The target is a YjbQ family protein from Anaerolineae: MVVTQEFHLSTEGYCDIHNITEAVAAAVQASGLNQGIATVFTPSATSAITTVEYESGMLADFEDFFERVAAQAWEYKHNQRWHDGNGFSHVRAALLGPSLSVPFTNKRLMLGTWQQIVFIDFDNRRRSRKVIIQLIGD

The starting binder is a nanobody, numbered sequentially like the target: DVQLVESGGGVVQPGGSLRLSCVASGYTSSFSSVGWYRQAPGKEREKVAHIYTGGTITYADSAKGRFTISRDESKNTVYLQMNSLRPEDTAAYYCRARFRSLLGIYWGQGTLVTVSS

Predicted starting complex, target first:
């Protein structure tokens, strides 16, 4: 059985990291499924989904890390082609990826105790973002 | 309740200087990262200068050599020294920060800089 849900969130850009664990857990509960796989997906080339321990030190380290590996001020060919100034956001999003799969059983995500699902907006502006949660199971 | 309050904006002639300040209040955690962003009328907000958690400082190309970001941790304050100001520097300037003990990104309300003859 396949159940598809979505939700929206407002973001500030510039490595804005949101804990979406409760939204994904609520989707599992609302699905009527007992066990299966939850796919969490951002339909955007400038945002990403992963897991972290959601605490202020990790969030700051992550922001610092992305500046070191894909600096905002780098000369991106994307910016030269499209003049939108956000080549860094596309590169960062692609490095991290737009989705992850989380197994669930007994209507609960099989996350570790200190493991949270996060949505990251790398873009250079405020946005309204959509997250798709597709569940497959029984 | 955490607030970022910018000050030091004003009207200045081309070639002039201004020093912007941003003070964090309402909570005593130090900045984990802090920077200055600006938005000119009709344009997107852009980074001007930023101090990251590891101490790395970055500047926009338009600011390099003219602007200097610094902070005073004892006063929970970040500064932007702006020299050799040009008309294209006219914008609202915003402070943006993360704090060591808080989640989320905080923005100030802005201070206006006008560079005109």
């Amino acid at each position: 059985m396949v159940v598809t849900q979505e939700f929206h969130l407002s973001t500030e850009g510039y490595c804005d990291i949101h804990n979406i664990t409760e939204a994904v857990a609520a989707a599992v509960q609302a699905s009527g499924l007992n066990q299966g796989i939850a796919t969490v997906f951002t339909p955007s080339a400038t945002s990403a989904i992963t897991t972290v321990e959601y605490e202020s030190g990790m969030l700051a380290d992550f922001e610092d890390f992305f500046e070191r590996v894909a600096a905002q001020a780098w000369e991106y060919k994307h910016n030269q082609r499209w003049h939108d100034g956000n080549g860094f956001s596309h590169v960062r999003a692609a490095l991290l990826g737009p989705s992850l799969s989380v197994p669930f059983t007994n209507k609960r995500l099989m996350l570790g105790t200190w493991q949270q699902i996060v949505f990251i907006d790398f873009d250079n502006r405020r946005r309204s973002r959509k997250v798709i949660i597709q569940l497959i199971g029984d | 309740d955490v607030q970022l309050v910018e000050s030091g904006g004003g009207v200045v002639q081309p070639g002039g200087s201004l020093r912007l300040s941003c003070v964090a209040s309402g909570y005593t955690s130090s900045f984990s990262s802090v920077g200055w962003y600006r938005q000119a009328p009709g344009k997107e907000r852009e980074k001007v200068a930023h101090i990251y958690t590891g101490g790395t400082i970055t500047y926009a190309d338009s600011a390099k050599g003219r602007f200097t970001i610094s902070r005073d941790e004892s006063k929970n304050t970040v500064y932007l020294q702006m020299n050799s100001l040009r008309p294209e520097d006219t914008a609202a300037y915003y402070c943006r920060a993360r704090f060591r003990s808080l989640l989320g990104i905080y923005w100030g309300q802005g201070t206006l800089v006008t560079v005109s003859s």

All structures here are models, and every binding outcome is predicted from them rather than measured.

What happens with isoleucine in place of Gly54, in the binder's CDR2? The change is computed to be unfavorable, and the starting design remains the baseline. The glycine's backbone hydrogen-bonds to the target's Asp64, whereas the isoleucine variant cannot be placed on the target reliably. A bulky hydrophobic group may be a poor neighbor for this charged stretch of helix.

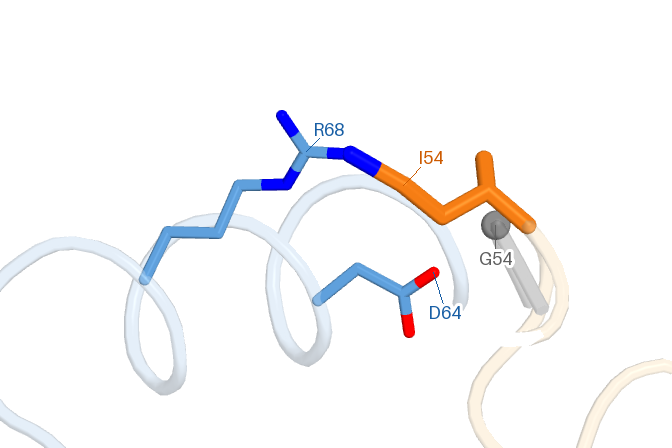
Isoleucine in place of binder Gly54, near target Asp64 and Arg68, with the old side chain gray, the new one orange and target residues blue. Dashes in these pictures mark polar contacts in a single prediction; the description keeps to bonds found in a majority of the models.

How does the binder fare with leucine in place of Phe99, in CDR3? Predicted binding is about the same, so the change is not kept. Either residue only grazes the target's Ser56. The binder's neighboring Arg98 gains packing against target Ala60, to no evident benefit.

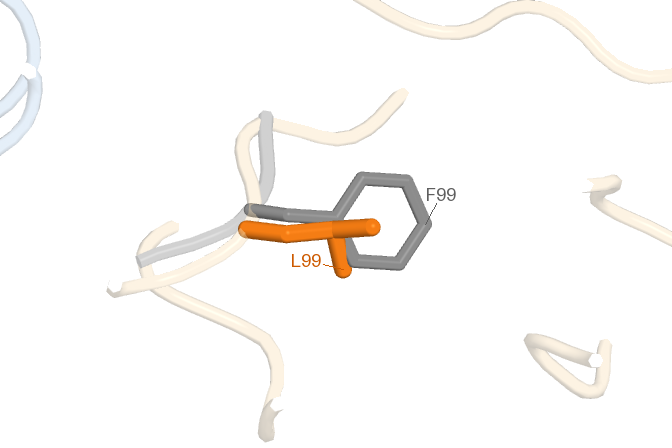
Leucine in place of binder Phe99, with no target residue close enough to draw.

What about histidine in place of Tyr52, in CDR2? The modelled interface deteriorates sharply, and tyrosine stays. It lies against the target's Glu63, Asp64 and Glu67 and hydrogen-bonds to Glu67 and Gln72. With histidine, no dependable binding arrangement emerges, perhaps because the smaller ring cannot cover the same span of helix.

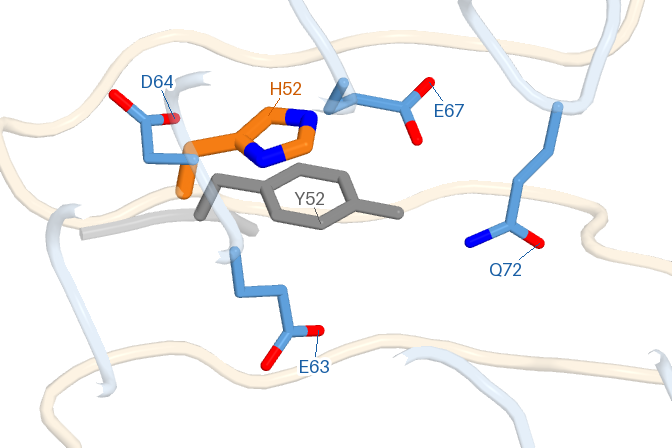
Histidine in place of binder Tyr52, beside target Glu63, Asp64, Glu67 and Gln72.

What comes of asparagine in place of Tyr52, together with phenylalanine in place of Leu103 in CDR3? This variant underperforms badly in silico and is dropped. The baseline has the tyrosine on the target's acidic helix and the leucine against target Tyr54 and Glu55, while the variant's position is uncertain. Losing the tyrosine could be enough to explain this, but the two effects cannot be separated.

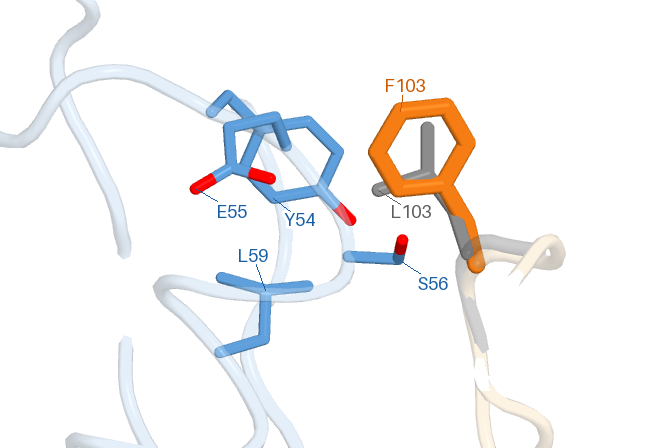
Phenylalanine in place of binder Leu103, near target Tyr54, Glu55, Ser56 and Leu59.

And glycine in place of Tyr52, with arginine in place of Leu103? The pair is predicted to diminish binding greatly, leaving the baseline as it is. Glycine removes the entire side chain that lay along the helix, and arginine brings a positive charge to where leucine met the target's Tyr54 and Glu55. The complex is too uncertain to show new contacts, and neither change can be blamed alone.

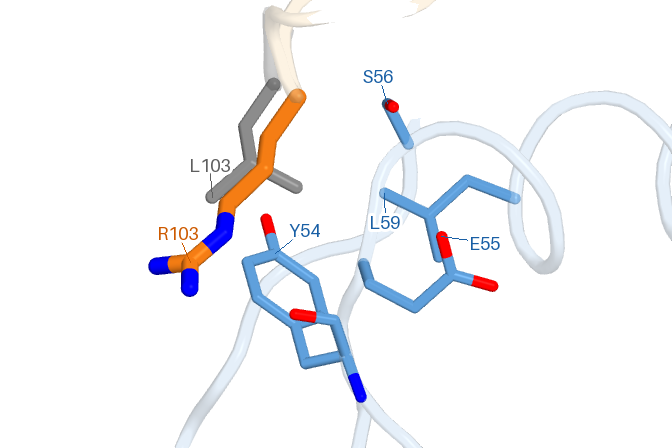
Arginine in place of binder Leu103, near target Tyr54, Glu55, Ser56 and Leu59.

What is the effect of valine in place of Arg100 and glutamate in place of Leu103, both in CDR3? The modelled interface improves, and this variant becomes the baseline. Valine keeps the arginine's hydrogen bond to the target's Ser56, which is made through the binder's backbone. Glutamate retains the packing on target Tyr54 and Glu55, extends it to Leu59 and hydrogen-bonds to the backbone of Ser56. The new contacts point to position 103, though this pair alone cannot settle the credit.

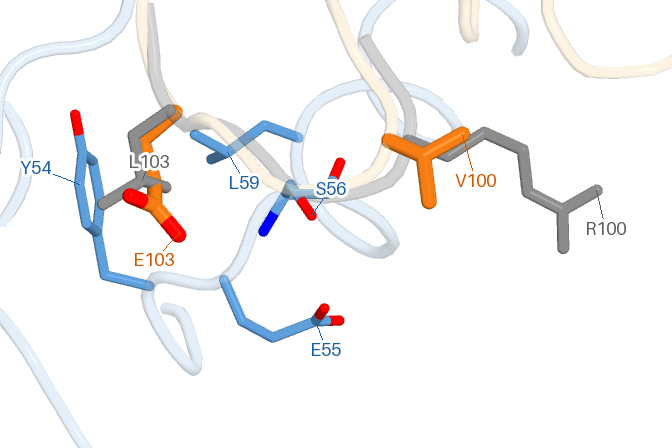
Valine in place of binder Arg100 and glutamate in place of Leu103, with target Tyr54, Glu55, Ser56 and Leu59.

What if arginine returns in place of Val100? The effect is computed to be roughly neutral, and valine stays. The backbone bond to the target's Ser56 forms with either side chain. Since this variant differs from the starting design only by Glu103, the glutamate appears responsible for the previous gain.

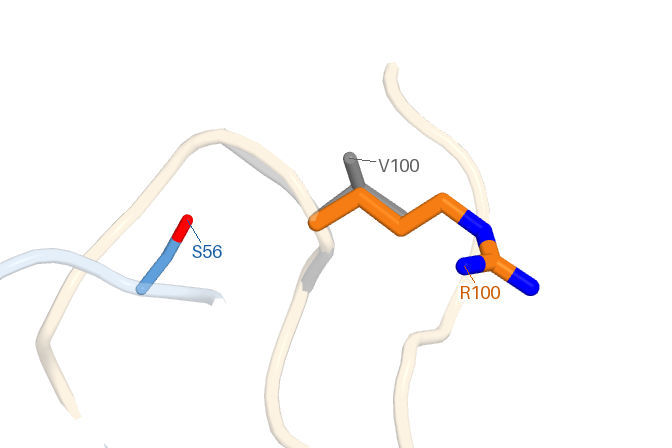
Arginine in place of binder Val100, beside target Ser56.

How does tryptophan do in place of Tyr52? It performs on a par with the baseline in silico and is not adopted. Tryptophan covers the same target residues, Glu63, Asp64 and Glu67, but lacks the tyrosine's hydrogen bond to Glu67. Nearby, the binder's Thr53 takes over from Gly54 in bonding to target Asp64. Set beside the histidine result, this suggests that a large aromatic surface matters more here than the hydroxyl.

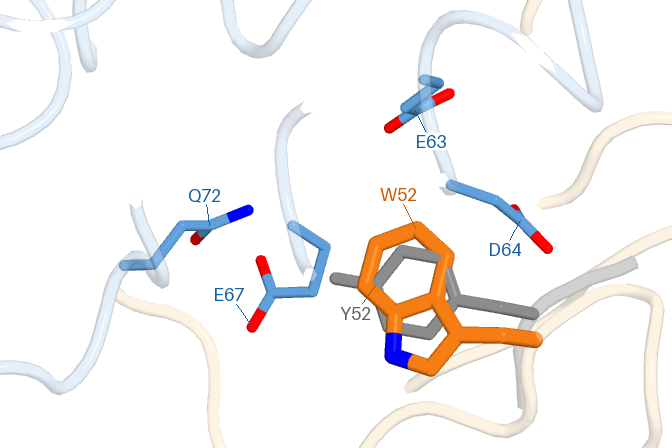
Tryptophan in place of binder Tyr52, beside target Glu63, Asp64, Glu67 and Gln72.

What follows from tryptophan in place of Thr53, in CDR2, with leucine in place of Glu103? The variant is predicted to bind much more weakly and is set aside. Threonine touches the target's Ala60 and Asp64, but tryptophan touches only Ala60, and the binder's Gly54 loses its bond to Asp64 too. Leucine gives up the glutamate's contacts with target Leu59 and Ser56. Binder Ser33 gains a hydrogen bond to target Glu63, apparently too little to offset losses at both sites.

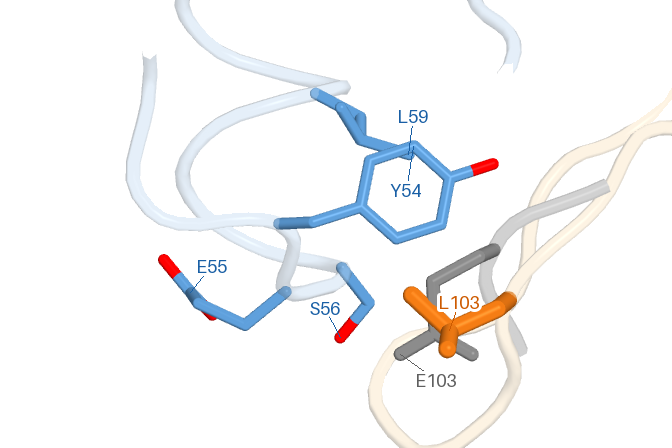
Leucine in place of binder Glu103, near target Tyr54, Glu55, Ser56 and Leu59.

How about isoleucine in place of Phe99 and tyrosine in place of Leu102, both in CDR3? The modelled interface is no better or worse overall, so neither change is retained. Old and new residues alike just skim the target's Ser56, which probably explains the tolerance. The backbone bond to Ser56 passes from binder Val100 to Ser101, and binder Arg98 picks up contact with target Leu59.

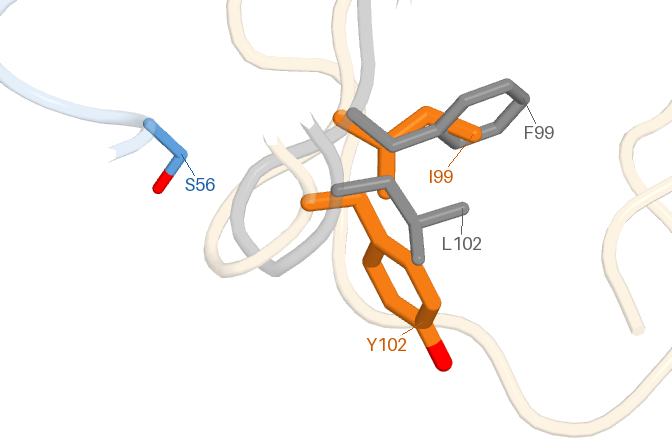
Isoleucine in place of binder Phe99 and tyrosine in place of Leu102, near target Ser56.

What does valine do in place of Glu103? Predicted binding holds steady, and glutamate is kept. Valine cannot make the side-chain hydrogen bond to the target's Ser56, but it rests against that residue as well as Tyr54, Glu55 and Leu59. Binder Arg98 also meets Leu59. Negative charge thus seems dispensable at position 103. What glutamate and valine share, and leucine lacks in these models, is contact with Ser56 and Leu59.

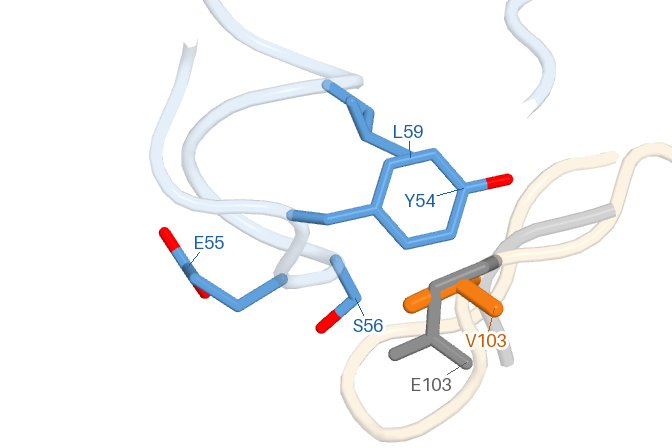
Valine in place of binder Glu103, near target Tyr54, Glu55, Ser56 and Leu59.

What happens with serine in place of Gly54? This change is predicted to boost binding and joins the baseline. Glycine offered only a backbone bond to the target's Asp64, while serine hydrogen-bonds to both Asp64 and Arg68. The binder's Ser33 also bonds to target Glu63. A small hydroxyl-bearing side chain can donate and accept hydrogen bonds, which may be why it suits this charged spot where isoleucine did not.

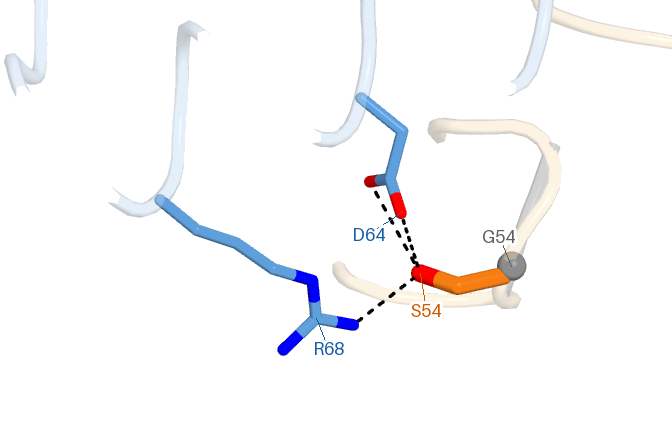
Serine in place of binder Gly54, beside target Asp64 and Arg68.

How does the design respond to lysine in place of Arg98 and arginine in place of Glu103, both in CDR3? The combination is computed to be highly unfavorable and is discarded. Arg98 forms a salt bridge with the target's Glu63 and hydrogen-bonds to the backbone of Cys15, while Glu103 sits against target Tyr54, Glu55 and Leu59. The variant yields no trustworthy complex. Lysine may be unable to link two partners as arginine's broad tip does, or Arg103 may fit poorly, but neither is tested alone.

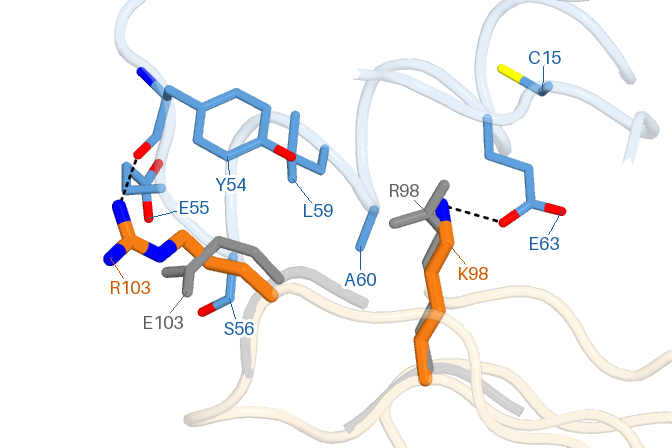
Lysine in place of binder Arg98 and arginine in place of Glu103, with target Cys15, Tyr54, Glu55, Ser56, Leu59, Ala60 and Glu63.

What does tryptophan in place of Thr53 do by itself? It underperforms by a wide margin in silico, so threonine remains. Once more the contact with the target's Asp64 disappears, leaving only Ala60. With Glu103 intact, the tryptophan alone accounts for this loss. Its large ring is probably too bulky for a position so close to the helix.

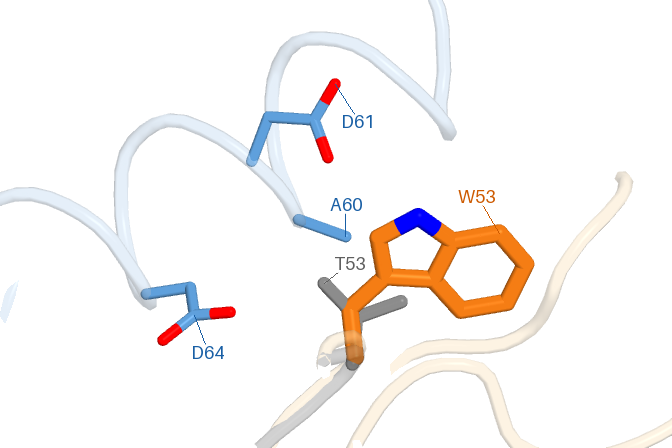
Tryptophan in place of binder Thr53, near target Ala60, Asp61 and Asp64.

And leucine in place of Ile105, in CDR3? The variant is predicted to bind more tightly and becomes the new baseline. Both residues lie against Asp16, on a strand of the target, so the contacts do not explain the gain. Leucine branches farther from the backbone and may simply fit more comfortably.

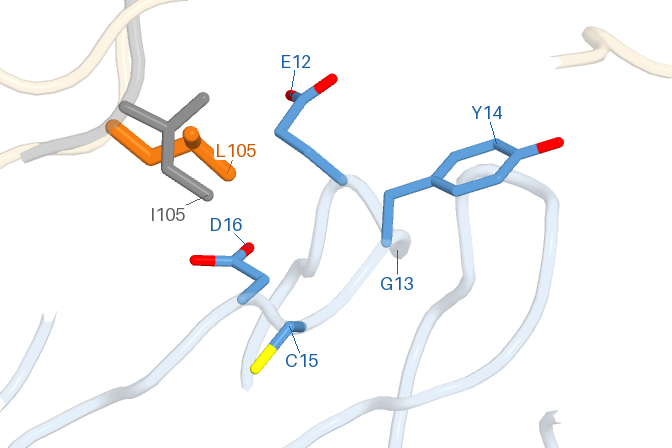
Leucine in place of binder Ile105, alongside target residues Glu12 through Asp16.

What about aspartate in place of Leu105? The modelled interface deteriorates severely, and leucine is retained. The hydrophobic side chain that rested on the target's Asp16 becomes a carboxylate, and the binder no longer has a well-defined placement. Repulsion between the two aspartates, along with lost packing, is a likely cause.

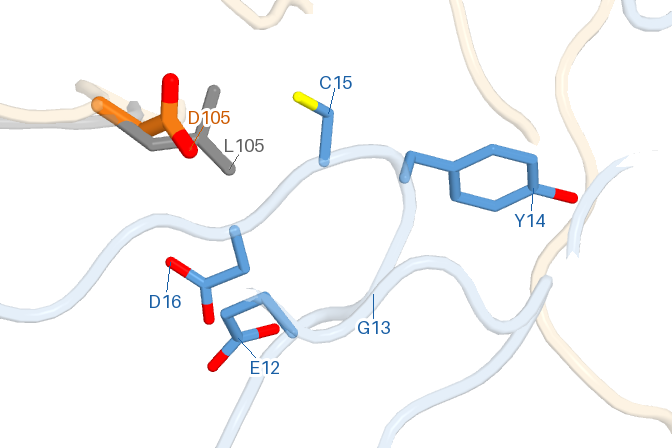
Aspartate in place of binder Leu105, alongside target residues Glu12 through Asp16.

What is the result of alanine in place of Ser32, in CDR1? Computed binding is essentially unchanged, and serine stays. Each makes only glancing contact with the target's Ala60, so the hydroxyl seems to contribute little.

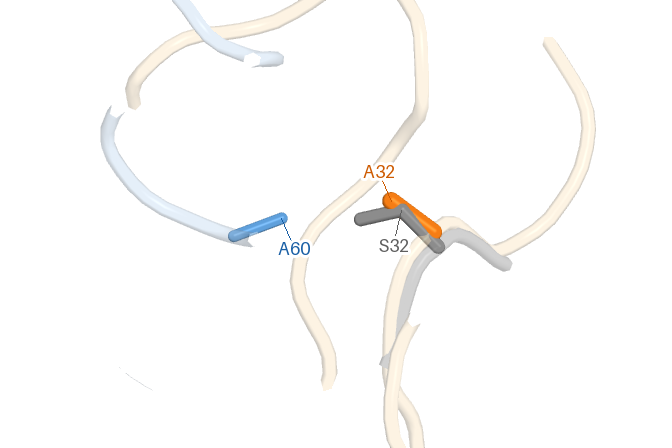
Alanine in place of binder Ser32, near target Ala60.

The best design overall carries Ser54, Val100, Glu103 and Leu105. It far outperforms the starting nanobody in silico, and its interface is modelled with confidence.

Its sequence is: DVQLVESGGGVVQPGGSLRLSCVASGYTSSFSSVGWYRQAPGKEREKVAHIYTSGTITYADSAKGRFTISRDESKNTVYLQMNSLRPEDTAAYYCRARFVSLEGLYWGQGTLVTVSS

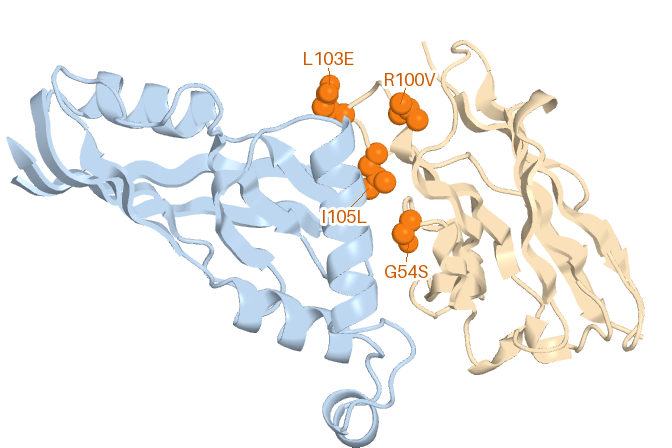
The final complex, with the target pale blue, the binder pale orange and the side chains that differ from the start as orange spheres.

Along the target's acidic helix, the predictions favor a large aromatic at binder position 52, either tyrosine or tryptophan, covering Glu63, Asp64 and Glu67. Beside it they favor small polar residues, with threonine at 53 and serine at 54. That serine keeps its bond to target Asp64 in the final model, though not the one to Arg68. Binder Arg96 and Arg98 form salt bridges with target Glu63, and Lys47 with Glu67. These look worth preserving, although none is varied alone.

In CDR3, the models prefer glutamate or valine at 103, reaching the target's Ser56 and Leu59, and leucine at 105 against Asp16. Binder position 100 works through its backbone, while 32, 99 and 102 are peripheral and tolerate the changes tried. The framework contributes too, untested here, with Tyr37 and Trp107 on target Tyr14, and Glu44 and Arg45 pairing with target Arg125 and Glu12, respectively.

The predictions argue against shrinking the binder's aromatic at 52, putting bulky hydrophobic side chains at 53 or 54, and placing a negative charge at 105.